# Side-chain replacements in a minibinder against elongation factor 1-beta

The target is elongation factor 1-beta from *Halobacterium salinarum*.

Target sequence: MSKVAAVLKVMPDSPDIDLDGLEADLSESLPDGAEINGTDTEEVAFGLTALLTTVIVPDDSGGTEAVEDAFGAVDDVESVSVEEVGRL

Starting binder sequence: SEHGMDIRIYMRYLRRLRREGELTREILEEALRNAYAHDREKGSEFTAEDRRLLDDLIAWVKRELAAQ

Structure prediction before any mutation:
């Protein structure tokens, strides 16, 4: 078992954010060794849509914290929360 | 709470539209409908802060509509 998977919920900072553009920015922000395995959306309220990103990181890299920090620094991101974590 | 965050994001968006000259009567009327629907759908889960934030949003939207 060499990898950890996590589902990260990314809340955008407004309802008019280009979600495809946000996903591309999140992908570009990934630290080395991390990857996005899949994305989904969740309608929240007021026309806000959250991105649910499944990220895979090496088990010996300190978990998902580096990805959480990277995603949180992306311009259009209001918050990042961990919804699920599991070993692969 | 998470409801409070959603309300704050929406208020910030509406205030941005106002600064940019893009806050229309139609958007304000929709905002009022959205606020009441949110109360109806999630109001039983609101903290006191969530309630205050939603009430503030409604009051602000009504003031903007009156100024149109």
């Amino acid at each position: 078992m060499s990898k950890v998977a996590a589902v990260l919920k990314v809340m955008p900072d407004s309802p008019d954010i280009d979600l495809d553009g946000l996903e591309a920015d999140l992908s570009e922000s990934l630290p080395d060794g991390a990857e996005i395995n899949g994305t989904d959306t969740e309608e929240v309220a007021f026309g806000l849509t959250a991105l649910l990103t499944t990220v895979i990181v090496p088990d010996d890299s300190g978990g998902t914290e580096a990805v959480e920090d990277a995603f949180g620094a992306v311009d259009d991101v209001e918050s990042v929360s961990v919804e699920e974590v599991g070993r692969l | 709470s998470e409801h409070g965050m959603d309300i704050r994001i929406y208020m910030r968006y509406l205030r941005r539209l106002r600064r940019e000259g893009e806050l229309t009567r139609e958007i304000l009327e929709e905002a009022l409908r959205n606020a009441y629907a949110h109360d109806r759908e999630k109001g039983s889960e609101f903290t006191a802060e969530d309630r205050r934030l939603l009430d503030d949003l409604i009051a602000w939207v009504k003031r903007e509509l009156a100024a149109q």

All structures and outcomes described here are computational predictions, and none has been checked by experiment.

## 1. Mutant H38L

H38L, in binder helix 2, is expected to leave binding about unchanged. Leucine rests against target F46 as histidine does, and binder L57 also reaches that ring. An aliphatic side chain seems adequate beside this hydrophobic loop residue but offers no advantage, so the starting design remains the parent sequence.

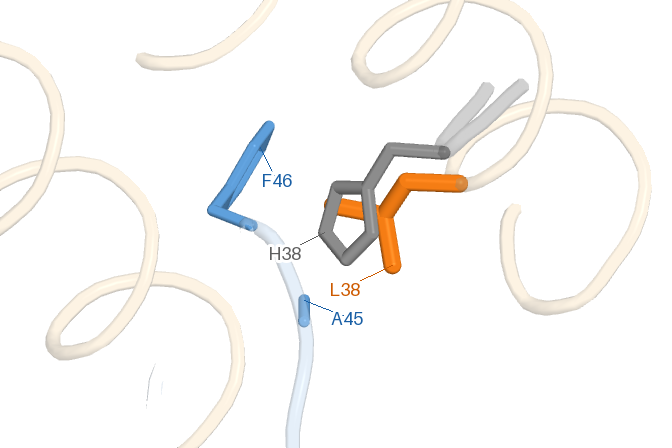
H38L beside target A45 and F46, with the old side chain in gray, the new one in orange and target residues in blue. Here and below, any dashes link polar atoms that lie close in one sampled model; some don't hold up in repeat predictions, and the text doesn't count them.

## 2. Mutant H38F

With H38F, the design is expected to be a weaker binder. Phenylalanine touches target A45 as well as F46, and binder L57 meets F46. In helix 1, however, binder M5, D6 and Y13 lose contact with target E78, L48 and D16, respectively. The larger ring may gain local packing at that helix's expense, and it is not kept.

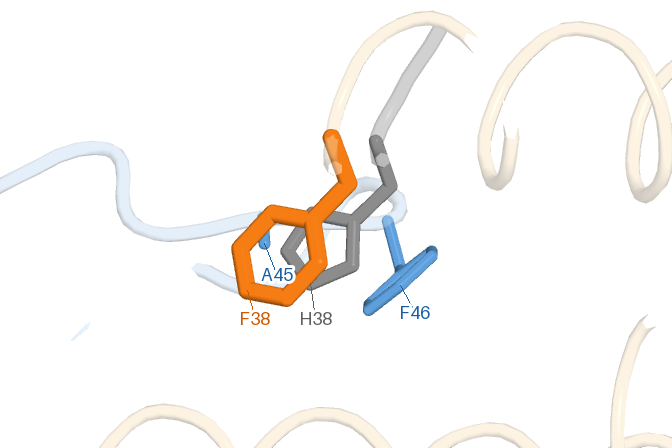
H38F with target A45 and F46.

## 3. Mutant Y13F, R16Y, H38F

Combining Y13F and R16Y in helix 1 with H38F is expected to give a weaker binder. Binder F13 preserves the packing against target P15 and D16, and F38 again reaches target A45 and F46. Y16 gives up arginine's salt bridge to target D16 and finds no stable partner, a plausible cost that cannot be separated from the other replacements. The parent sequence stands.

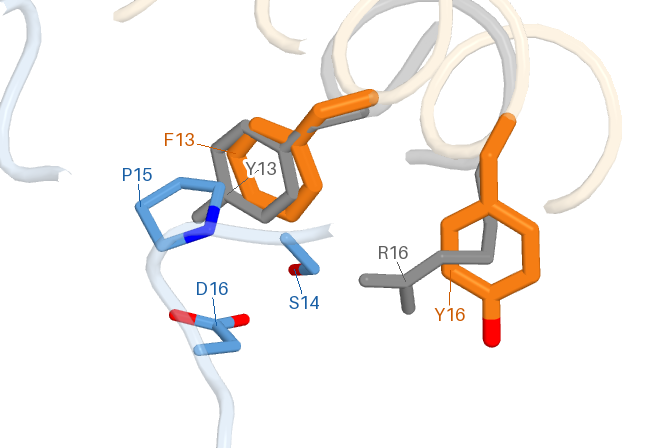
Y13F and R16Y near target S14, P15 and D16.

## 4. Mutant I9L, Y10L, R12H

The helix 1 mutant I9L, Y10L, R12H is expected to be a far weaker binder and is discarded. In the parent sequence, I9 lies against target D13, L48 and E78, Y10 meets target F46, and R12 links the target's D13 backbone and E78 carboxylate through a hydrogen bond and a salt bridge. Histidine, shorter and mostly neutral, probably cannot do the same. The mutant cannot be placed reliably on the target, however, so the responsible replacement is unknown.

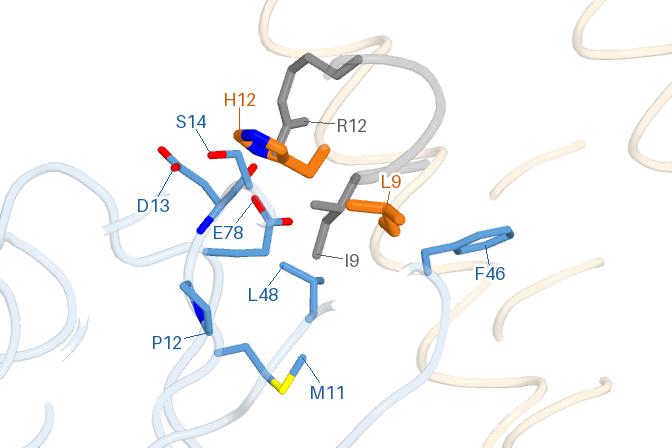
I9L and R12H with target residues including D13, L48 and E78.

## 5. Mutant D6F

D6F, in helix 1, is expected to make a stronger binder. The original aspartate holds a charge against the nonpolar target residues A45, F46 and L48. Phenylalanine keeps these neighbours and extends to target M11 and V44, while binder I9 gains target S14. An aromatic ring probably suits this hydrophobic patch better than a carboxylate, which is costly to shield from water. D6F enters the parent sequence.

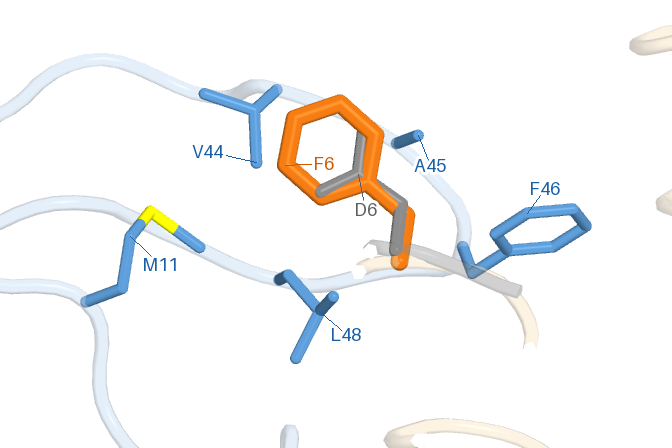
D6F among target M11, V44, A45, F46 and L48.

## 6. Mutant E2W, R16S, H38Y

Together, E2W, R16S and H38Y are expected to produce a much weaker binder. In helix 1, W2 trades a salt bridge with target K9 for contact with target S81, and S16 loses both a hydrogen bond to target S14 and the salt bridge to D16. Y38 adds target A45, but binder M5 and I9 separate from target M11 and S14, respectively. Removing charge pairs at both ends of helix 1 may loosen it, though no replacement is isolated here. None is retained.

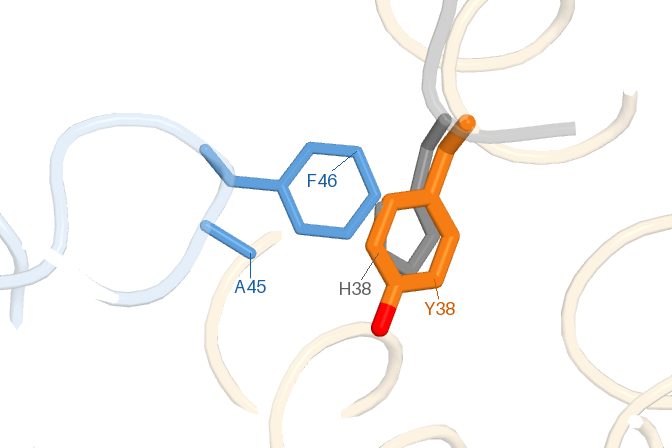
H38Y next to target A45 and F46.

## 7. Mutant Y13W

The Y13W mutant is expected to be a weaker binder. Tryptophan at this helix 1 position maintains tyrosine's packing against target P15 and D16 and adds a hydrogen bond to D16, so the contacts do not explain the decline. The parent sequence keeps Y13.

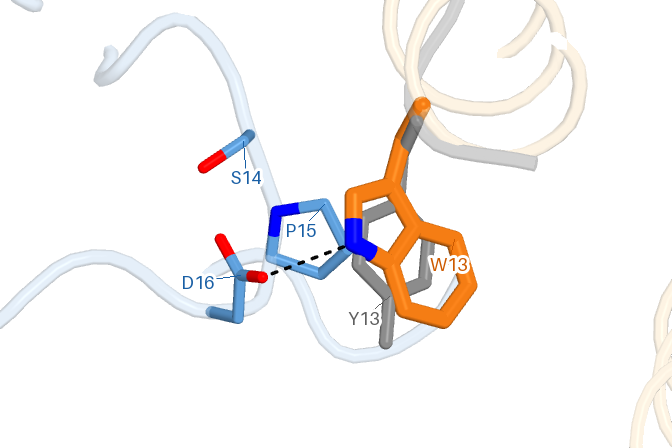
Y13W alongside target S14, P15 and D16.

## 8. Mutant A37E

A37E, in helix 2, makes little difference to predicted binding. Neither side chain engages the target consistently. Elsewhere, binder E2 comes near the similarly charged target E83 and binder I9 leaves target S14, apparently at little cost. The replacement is not adopted.

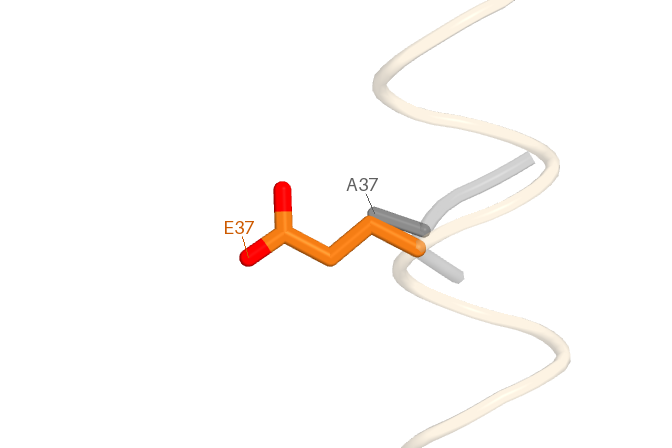
A37E, with no target residue close enough to be drawn.

## 9. Mutant F6Y, H38F, A48E

The mutant carrying F6Y, H38F and A48E is expected to be a stronger binder and becomes the parent sequence. Y6 retains phenylalanine's hydrophobic contacts and adds a hydrogen bond to target K9. F38 reaches target A45 as well as F46, while position 48, in helix 3, has no lasting target contact before or after. H38F alone is unfavorable in the starting design, so either its companions outweigh it or it fits better once position 6 is aromatic.

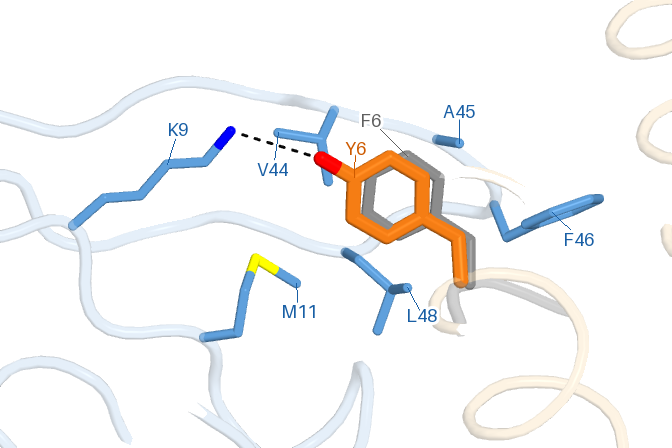
F6Y with target K9, M11, V44, A45, F46 and L48.

## 10. Mutant M11A, N34Q, F38L

The binder replacements M11A, N34Q and F38L are expected to yield a comparable binder. Position 11 has no steady hold on the target in either form, and Q34 touches target F46 as asparagine does. L38 keeps target F46 but loses A45, while binder L57 gains contact with F46 and Y6 loses it. Packing around the ring seems merely redistributed, and the parent sequence is unchanged.

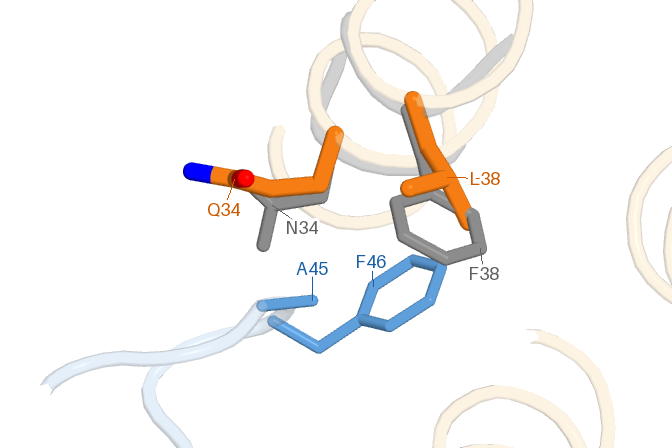
F38L and N34Q beside target A45 and F46.

## 11. Mutant N34I

With N34I, in helix 2, binding is expected to stay much the same. Isoleucine takes over the contact with target F46, joined by binder L57, but the hydrogen bonds from binder Y6 to target K9 and from binder R16 to target S14 disappear. Nonpolar gains may offset polar losses. The replacement is not carried forward.

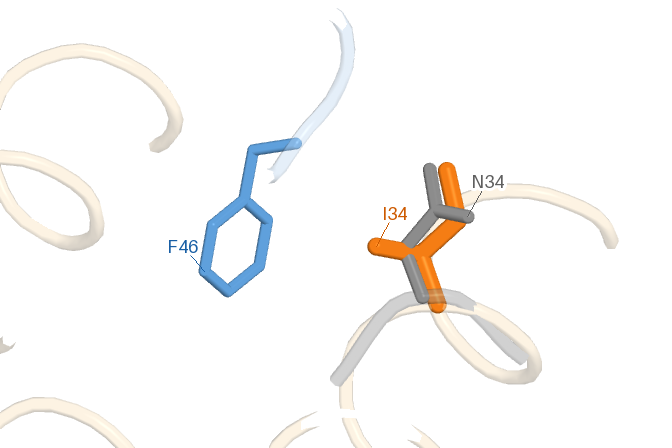
N34I with target F46.

## 12. Mutant I7M, N34Y, A59D

A stronger binder is expected from I7M, N34Y and A59D together. M7 keeps isoleucine's contact with target F46, whereas Y34 extends beyond F46 to G47, whose lack of a side chain may let a ring approach the backbone. Binder Y10 gains target P15, and binder L57 gains F46. Position 59, in helix 3, has no stable target partner either way. All three replacements join the parent sequence.

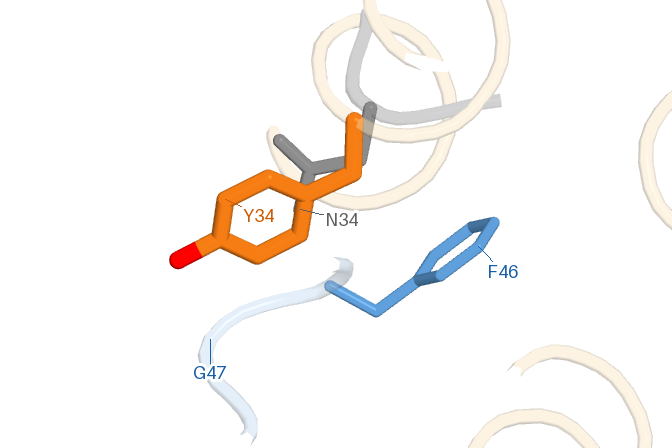
N34Y beside target F46 and G47.

## 13. Mutant M5E, Y34A, D55F

The M5E, Y34A, D55F mutant is expected to be a slightly weaker binder. In helix 1, E5 still touches target M11 and E78 and gains a hydrogen bond to S79, but brings its negative charge close to that of E78. A34 keeps target F46 without reaching G47, binder Y10 loses target P15, and position 55 in helix 3 remains unengaged. Repulsion and reduced loop coverage could both contribute. The mutant is set aside.

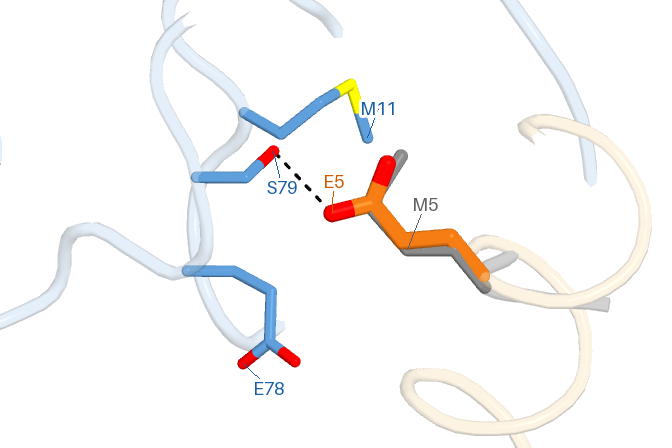
M5E near target M11, E78 and S79.

## 14. Mutant M7F

M7F is expected to give a marginally weaker binder. Phenylalanine contacts target F46 as methionine does, and binder A35 also meets that ring, but binder Y6 loses its hydrogen bond to target K9. The stiffer, bulkier side chain may shift its neighbour in helix 1. The parent sequence retains M7.

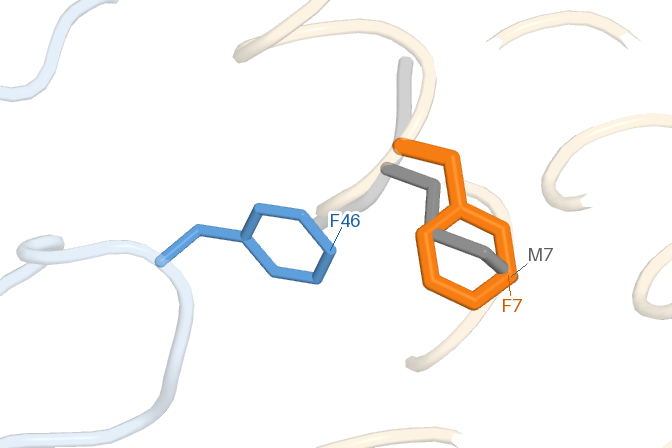
M7F with target F46.

## 15. Mutant Y34Q, D55F, E64Q

With Y34Q, D55F and E64Q, the design is expected to be a weaker binder and is not kept. Q34 touches target F46 but no longer G47, and binder Y10 loses target P15 while I9 gains target S14. Positions 55 and 64 in helix 3 make no persistent target contact. Loss of the tyrosine is the likeliest cause, although D55F accompanies it both here and in mutant 13.

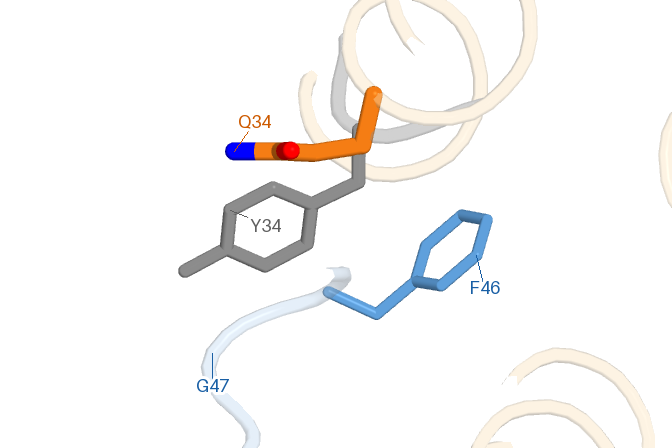
Y34Q next to target F46 and G47.

## 16. Mutant M7I

The reversion M7I is expected to give an equally strong binder, or nearly so. Either side chain lies against target F46; binder I9 gains contact with target S14 as binder R16 loses its hydrogen bond there. This suggests that I7M contributes little to mutant 12, leaving N34Y as the more probable source of that gain. The parent sequence stays as it is.

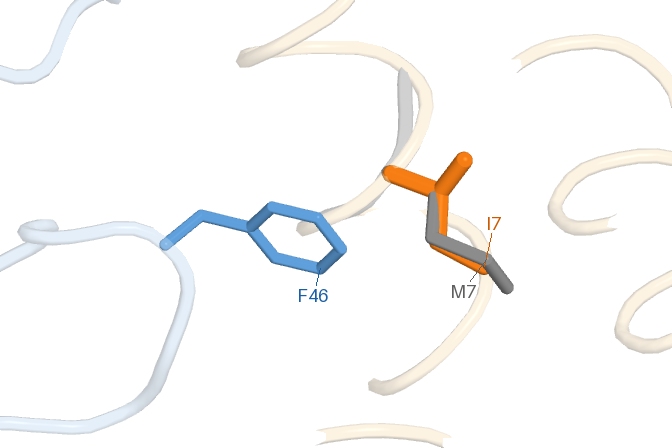
M7I beside target F46.

## Final design and target preferences

The best design is mutant 12, which differs from the start by D6Y, I7M, N34Y, H38F, A48E and A59D. It is expected to be a far stronger binder than the starting design, and its interface is modelled with confidence.

Final binder sequence: SEHGMYMRIYMRYLRRLRREGELTREILEEALRYAYAFDREKGSEFTEEDRRLLDDLIDWVKRELAAQ

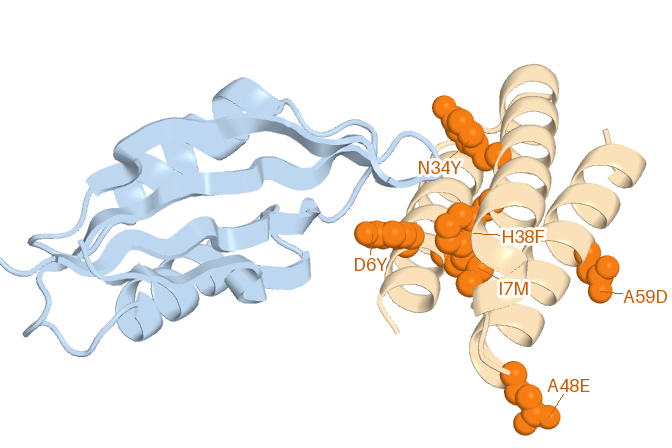
The final complex, with the target in pale blue, the binder in pale orange and side chains that differ from the start as orange spheres.

The predictions favor an aromatic residue at binder position 6, against target M11, V44, A45 and L48. Phenylalanine there improves on aspartate by itself, and tyrosine can also reach target K9. They also favor surrounding target F46 with nonpolar and aromatic side chains at binder positions 7, 10, 34, 38 and 57. Methionine or isoleucine serves at 7, and tyrosine appears preferable at 34, where it extends to target G47. Phenylalanine at 38 is accommodated in the final design but has no demonstrated benefit alone.

Around this core, the favored designs pair binder E2, R12 and R16 with the oppositely charged target K9, E78 and D16, respectively. They also keep binder M5 against target M11 and E78, binder I9 against target D13, L48 and E78, and binder Y13 against target P15 and D16. The predictions argue against tryptophan at 13 and, mildly, phenylalanine at 7. On the less direct evidence of combined replacements, they also discourage removing the salt bridges, shrinking Y34 or placing an acidic side chain beside target E78.